# Designing a minibinder for an OmpR/PhoB-type protein

The chemical problem at this site is to cover greasy side chains on the target's helices while satisfying the backbone hydrogen-bonding groups of a neighbouring strand, with charged residues scattered around the rim. The target is an OmpR/PhoB-type domain-containing protein from Coriobacteriia, possibly one domain of it. All structures and binding effects described here are computed, not measured.

Target sequence: MRTNRTNIAITPAEAAELSSALFSSGSAAALELAPVFADIASGRLTAIELAVAGSQTSAAAEPIVIDGLAIDLASRTVKVSGAPVSLTPKEFDILAFLASNRGTVFSKEEIYRAVWQDEYLLDDSNIMAFVRKIRKKIEPEPDNPRYLLTVWGVGYKMAE

The starting binder has 64 residues, forming a helix and four strands: NDADEVARIFREVLPRMGKRFEVAFENPDFVVYELNLANGYIQIFERKDGSVFDLKMRLRFPRQ

Modelled complex:
């Protein structure tokens, strides 16, 4: 019995089929990648390591809208009742994270880890200060928030 | 977009060859779909809205 979950390799013949399918595309990345797989199929190239970055970082994205708050992830813009609001990059990243997961409560540590992915310093004391600054900019009444809510003893969430 | 189209082609073609992507990682922001092969891997990084923002691969082939 064969129980190998990694036993299936892409063969040169399969690379040729991938090349053909990629050449059929109108996408610039597909057309650049297609000759790479053709070279694999012919044996001119025996190894690859590469990445294809998306040119559309949330262009299928609809703005996230919660009453008067609108967050456009692609342009990194925020509007409140149609008026633009200026956030620092970290303020925007926190707001975008919570809004993309609205209704879910996240602890300060979870927010920190989600937004500072490459950081190794675990010091989440700054999250409360960031939340306060965001509220001053987006909340009609920052001391009585309607969008960015505290769940005492647990963390923060974006209203549904 | 460029990464979406490449991912679409791979997800269309590779299953016909018996090669199926599986979820390797998921967090609130995105999912990683991975094809783990004897000669490498292909990973598709997809946001929760369905857009692909990265596609990574490492493949090795024997010489003829």
């Amino acid at each position: 019995m064969r129980t190998n979950r990694t036993n299936i390799a892409i063969t040169p013949a399969e690379a040729a089929e991938l090349s053909s399918a990629l050449f059929s595309s109108g996408s610039a990345a597909a057309l650049e990648l297609a000759p790479v797989f053709a070279d694999i199929a012919s044996g001119r190239l025996t190894a690859i390591e590469l990445a294809v970055a998306g040119s559309q970082t949330s262009a299928a994205a609809e703005p996230i809208v919660i009453d008067g708050l609108a967050i456009d992830l692609a342009s990194r813009t925020v509007k409140v009742s149609g008026a633009p609001v200026s956030l620092t990059p970290k303020e925007f990243d926190i707001l975008a994270f919570l809004a993309s997961n609205r209704g879910t409560v996240f602890s300060k540590e979870e927010i920190y880890r989600a937004v500072w992915q490459d950081e190794y310093l675990l010091d989440d004391s700054n999250i409360m200060a960031f939340v306060r600054k965001i509220r001053k900019k987006i909340e009609p009444e920052p001391d009585n928030p309607r969008y960015l809510l505290t769940v005492w003893g647990v963390g923060y969430k974006m209203a549904e | 977009n460029d990464a979406d189209e490449v991912a679409r082609i791979f997800r269309e073609v590779l299953p016909r060859m018996g090669k199926r992507f599986e979820v390797a990682f998921e967090n609130p922001d995105f999912v990683v779909y991975e094809l783990n092969l004897a000669n490498g891997y292909i990973q598709i990084f997809e946001r929760k809205d369905g857009s692909v923002f990265d596609l990574k691969m490492r493949l090795r082939f024997p010489r003829q």

Mutations always refer to the binder. Each candidate is made from the running best and compared with it.

## The binder's helix and sheet

Problem. What is your verdict on V13A+M57A: a predicted help, a hindrance, or neither for binding?

Solution. Neither, really, so the running best stays. On the helix, V13 packs against target L18, which alanine only grazes. On the fourth strand, M57 contacts target F37, I48 and L50, while alanine keeps just L50, including their backbone hydrogen bond. New contacts from binder V6 to target L33 and binder M17 to target L18 may offset the loss.

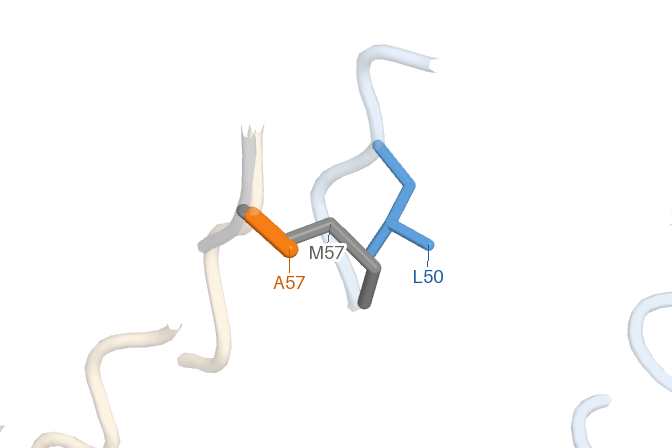
M57A near target L50, with the old binder laid onto the new pose; close-ups show old side chains gray, new ones orange and target residues blue. Here and below, any dashes link polar atoms that lie close in one sampled model; the description keeps to bonds found in a majority of the models.

Problem. True or false: D2P is predicted to favor binding.

Solution. True, and it becomes the running best. D2 hydrogen-bonds to target S27 and packs against A29, whereas proline only brushes target A29 and V52 through G54. Binder E5 takes over the bond to S27, and binder V6 trades target A30 for L33. Proline often suits the start of a helix, so it may help by steadying this one.

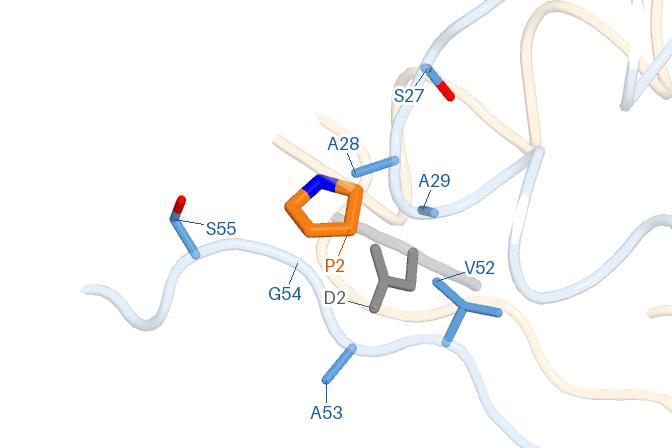
D2P with target S27 to A29 and V52 to S55.

Problem. Is the F25Y variant predicted to bind more tightly than the running best?

Solution. No, about as tightly, and it is not kept. On the first strand, F25 scarcely reaches target V105, and tyrosine finds no lasting partner. Binder K19 loses target I8, and binder E22 its salt bridge to target R5, at no evident cost.

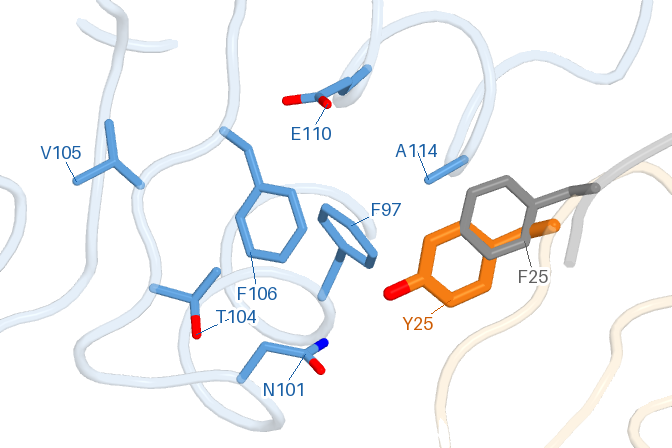
F25Y with target residues including F97, V105 and F106.

## The fourth strand and the flanking contacts

Problem. Would you expect L14A+F61R to help binding, hinder it, or do neither?

Solution. A large predicted hindrance, so it is dropped. Helix residue L14 covers target L18, while loop residue F61 sits against target I10, I40 and T46, with a backbone hydrogen bond to T46. The variant has no reliable pose. Shrinking the leucine or putting charge among isoleucines could each be responsible.

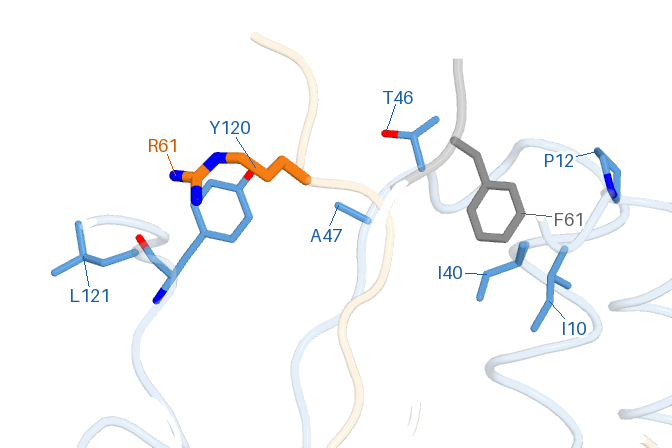
F61R laid onto the earlier design's pose, with target residues including I10, I40 and T46.

Problem. True or false: A3L+R58E should favor binding in the model.

Solution. False; it is predicted to disfavor binding and is discarded. Helix residue A3 packs against target V52, but leucine merely skims A53. On the fourth strand, R58 contacts target Y120 and forms a salt bridge with E49, so glutamate replaces an attraction with neighbouring negative charges. The pose shifts, and binder E5 loses its bond to target S27. Repulsion is a plausible cause, though A3L may contribute.

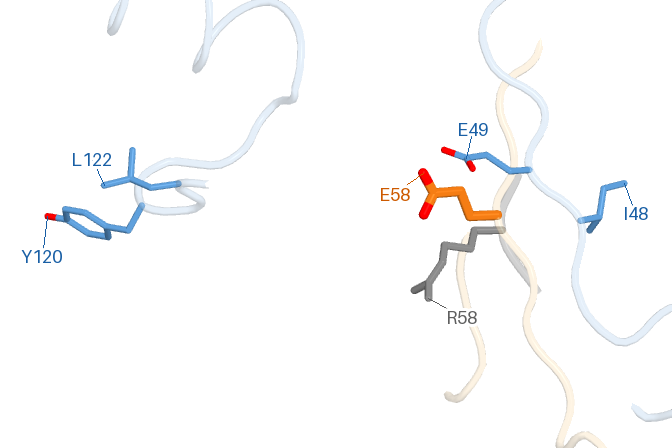
R58E with target I48, E49, Y120 and L122.

Problem. Does the model have E5Y+E34K binding more tightly than the running best?

Solution. No, less tightly, so it is set aside. Helix residue E5 hydrogen-bonds to target S27, while E34 on the second strand has no regular contact. The variant cannot be placed with confidence. Losing the serine bond may matter, but so might reversing the charge at binder position 34.

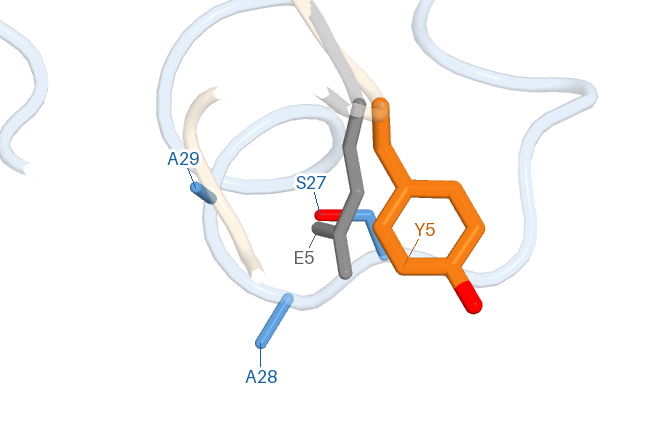
E5Y with target S27, A28 and A29.

Problem. How do you judge E5K+L55Y: a predicted help, a hindrance, or neither?

Solution. A large hindrance, and neither mutation is kept. Lysine replaces the helix glutamate that accepts a hydrogen bond from target S27. On the fourth strand, L55 packs against target V52 and pairs with its backbone. No dependable pose emerges, so crowding by the tyrosine is only a guess, and the lysine may share the blame.

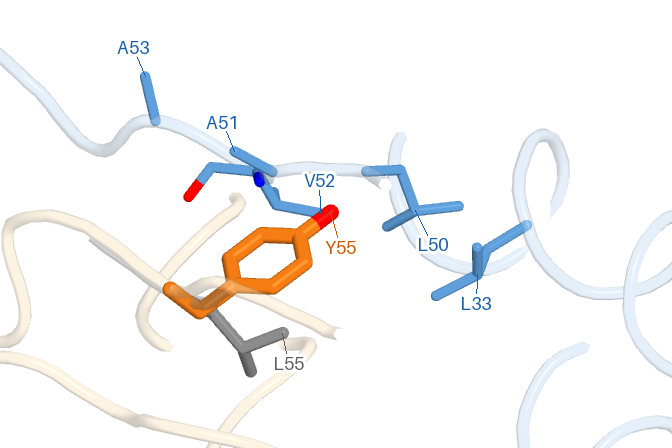
L55Y laid onto the earlier design's pose, with target L33 and L50 to A53.

Problem. True or false: D54P+R60Q would improve predicted binding.

Solution. False; it is predicted to weaken binding greatly and is dropped. Both positions lie on the fourth strand, where D54 lightly touches target A51 through G54 and R60 hydrogen-bonds to target Y120. The variant's placement is uncertain. Proline lacks a backbone NH and fits strands poorly, so it may distort the pairing, although the loss of arginine could also matter.

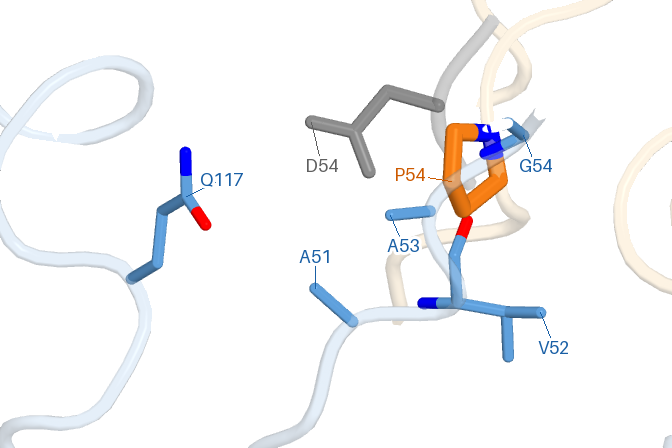
D54P laid onto the earlier design's pose, with target A51 to G54 and Q117.

Problem. Is P28D+F61E expected to bind more tightly than the running best?

Solution. No, far less tightly, and it is discarded. Loop residue P28 has no stable contact, whereas F61 rests against target I10, I40 and T46. Again there is no trustworthy pose. Candidates with either charge at binder position 61 fare badly, suggesting a need for a nonpolar side chain, though each carries a second mutation.

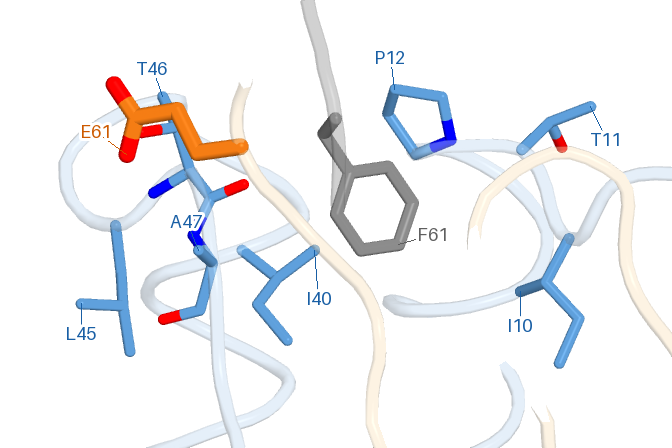
F61E laid onto the earlier design's pose, with target residues including I10, I40 and T46.

## The third strand

Problem. What is your call on Y41W+F45Y: a help, a hindrance, or neither for predicted binding?

Solution. A help, and both mutations join the running best. Y41 packs against target R113, but tryptophan has no persistent contact, and neither does either side chain at binder position 45. The contacts do not explain this gain.

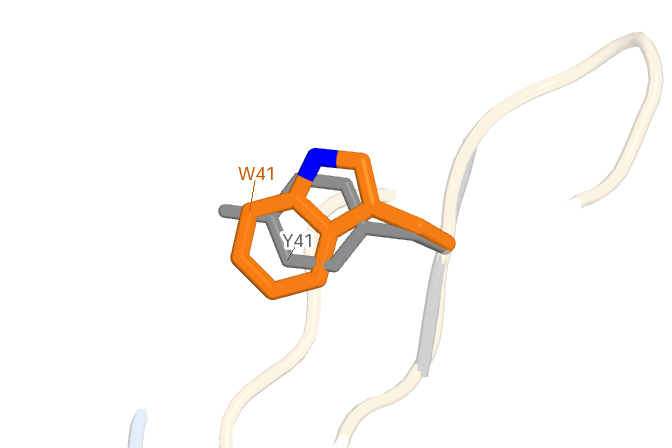
Y41W with the old binder laid onto the new pose and no target residue near enough to draw.

## The helix face and the surrounding strands

Problem. True or false: V13A+D54E is expected to favor binding.

Solution. False; predicted binding is essentially unaffected, and the running best stays. Alanine again loosens the helix's contact with target L18, while binder M17 moves onto that leucine. On the fourth strand, the longer glutamate packs against target A51, which aspartate only grazes. These small changes may cancel.

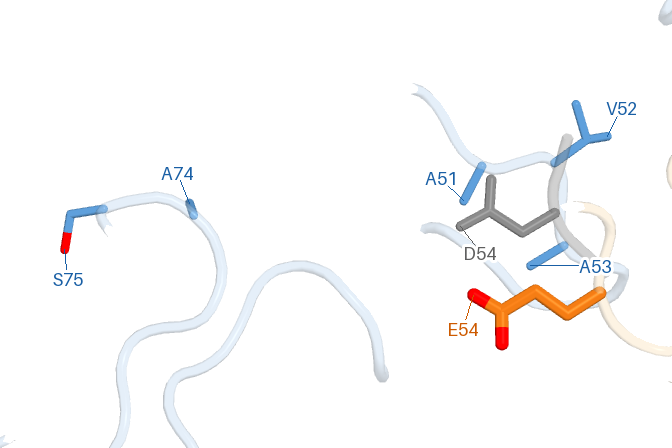
D54E with target A51 to A53, A74 and S75.

Problem. In the model, does F10I+L37M bind more tightly than the running best?

Solution. No, less tightly, so it is not kept. Helix residue F10 spans target L18, L22, L33 and F37, but the shorter, branched isoleucine just skims L18. Binder L14 loses that leucine too. On the second strand, methionine keeps L37's contact with target I10 and adds I8, which binder A38 loses. The underfilled hydrophobic patch seems the likelier cause.

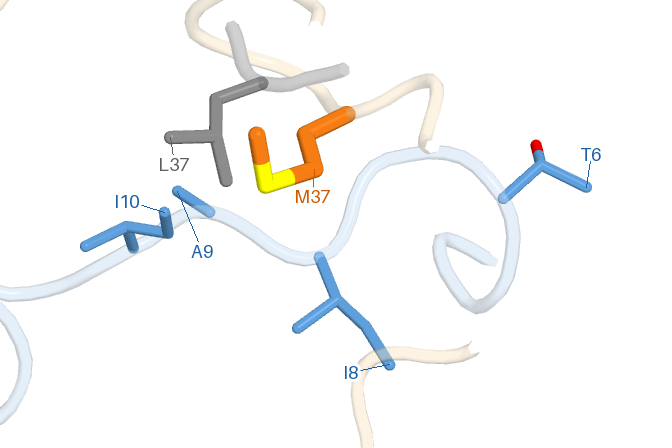
L37M with target T6, I8, A9 and I10.

Problem. Your verdict on F10I+Q64H: is it predicted to help, hinder, or do neither?

Solution. To hinder, and it is dropped. The binder's terminal residue makes no steady contact as glutamine or histidine. Isoleucine again gives up the ring's broad packing, and binder L14 and A38 lose the same partners as before. Seeing this with two different companion mutations points to F10I.

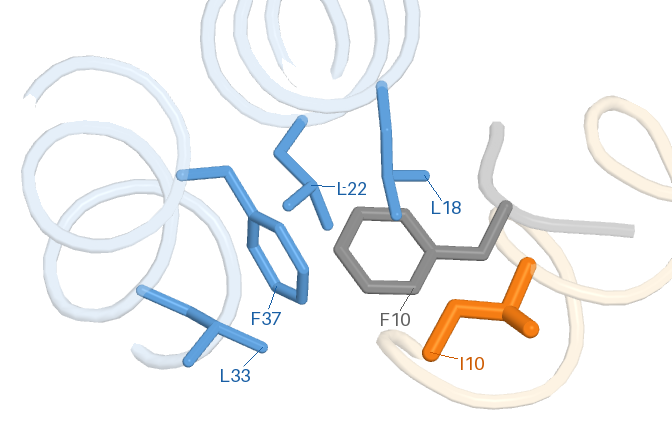
F10I with target L18, L22, L33 and F37.

Problem. True or false: L37F+D54E would favor binding in the prediction.

Solution. False; predicted binding hardly changes, so the running best stays. Phenylalanine on the second strand retains target I10, adds A9 and makes a backbone hydrogen bond to target N4. However, binder K19 loses its bond to target A9's backbone, and binder A38 loses target I8. Glutamate on the fourth strand touches the target only lightly, as aspartate does. Gains and losses appear to balance.

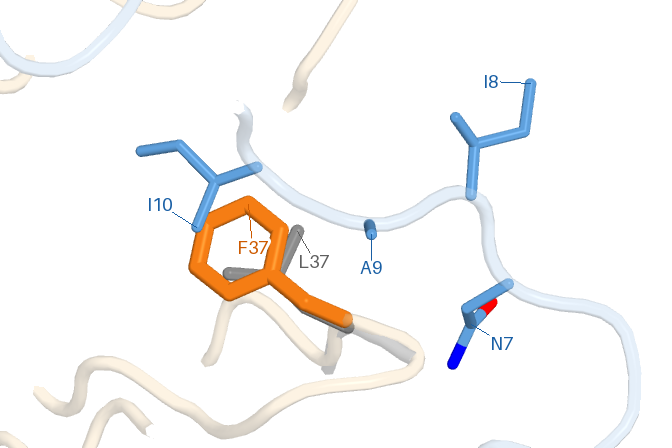
L37F with the old binder laid onto the new pose, beside target N7 to I10.

## The helix and the outer strands

Problem. Is F25Y+N27D predicted to bind more tightly than the running best?

Solution. Yes, more tightly, and it becomes the running best. Neither first-strand position has a steady contact beforehand. The pose shifts, bringing Y25 against target V65, G68, A70 and G82, while binder D27 and D29 form salt bridges with target K79. Binder F30 also reaches target P63. F25Y alone was neutral in an earlier background, so the new charge may help secure this arrangement, but N27D is never tested alone.

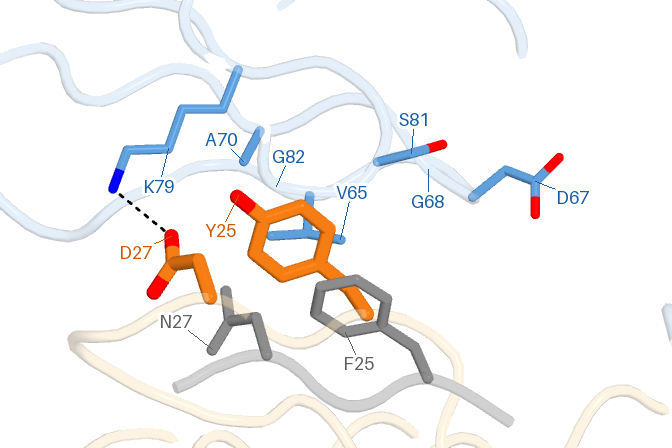
F25Y+N27D with target residues including V65, G68, A70, K79 and G82.

Problem. Is I9V+F53T a predicted help, a hindrance, or neither?

Solution. A help, and both mutations are carried forward. On the helix, valine keeps I9's packing against target A21 and L22 but gives up S25. On the fourth strand, F53 packs against target E62 and P63. Threonine instead hydrogen-bonds to E62 and preserves the backbone bond to target G54. Binder Y45 now contacts E62 and bonds to P63's backbone, perhaps using room vacated by the ring. The credit cannot be divided between the mutations.

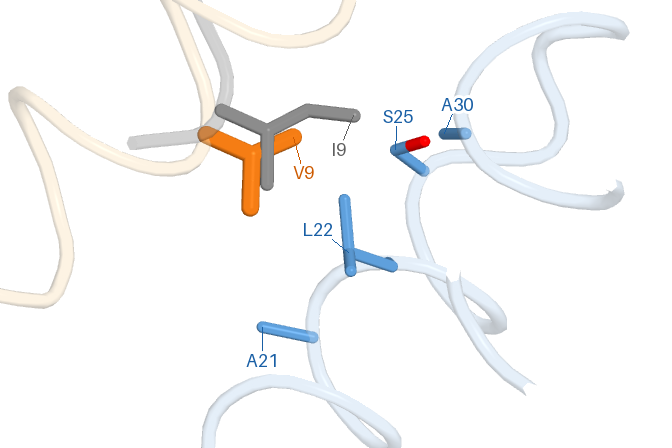
I9V with target A21, L22, S25 and A30.

## The whole interface

The best design carries D2P+I9V+F25Y+N27D+Y41W+F45Y+F53T. It has a confidently modelled interface and is predicted to bind far better than the start.

Its sequence is: NPADEVARVFREVLPRMGKRFEVAYEDPDFVVYELNLANGWIQIYERKDGSVTDLKMRLRFPRQ

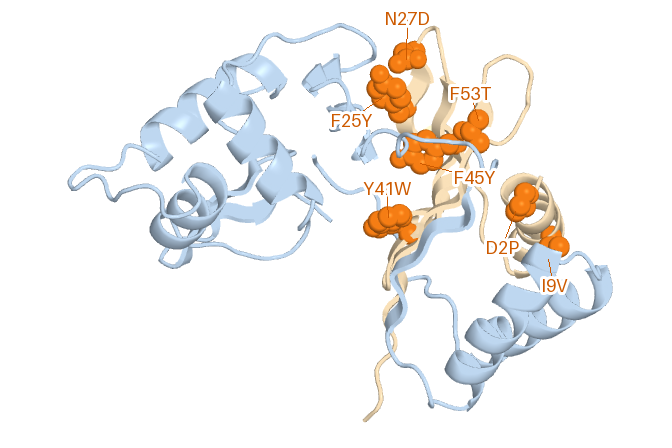
The final complex, with the target pale blue, the binder pale orange and side chains that differ from the start as orange spheres.

The predictions favor a nonpolar centre, with binder F10 spanning target L18, L22, L33 and F37, and binder F61 against target I10, I40 and T46. Binder V6, L14 and L59 add hydrophobic packing, while positions 9, 13 and 57 tolerate smaller side chains in the combinations tried. Binder residues 53, 55, 57, 59 and 61 pair with the target's backbone, and proline suits binder position 2.

At the rim, the favored design matches polar partners: binder E5 with target S27, K19 with target E14, T53 with target E62, R58 with target E49 and E160, and D27 and D29 with target K79. Binder Y25, F30 and Y45 cover the surface around target P63 and V65.

The predictions argue against shrinking binder F10 to isoleucine. With less certainty, because these mutations come in pairs, they also discourage charge at binder position 61, an acid at 58, proline at 54, tyrosine at 55, and replacing E5 with tyrosine or lysine.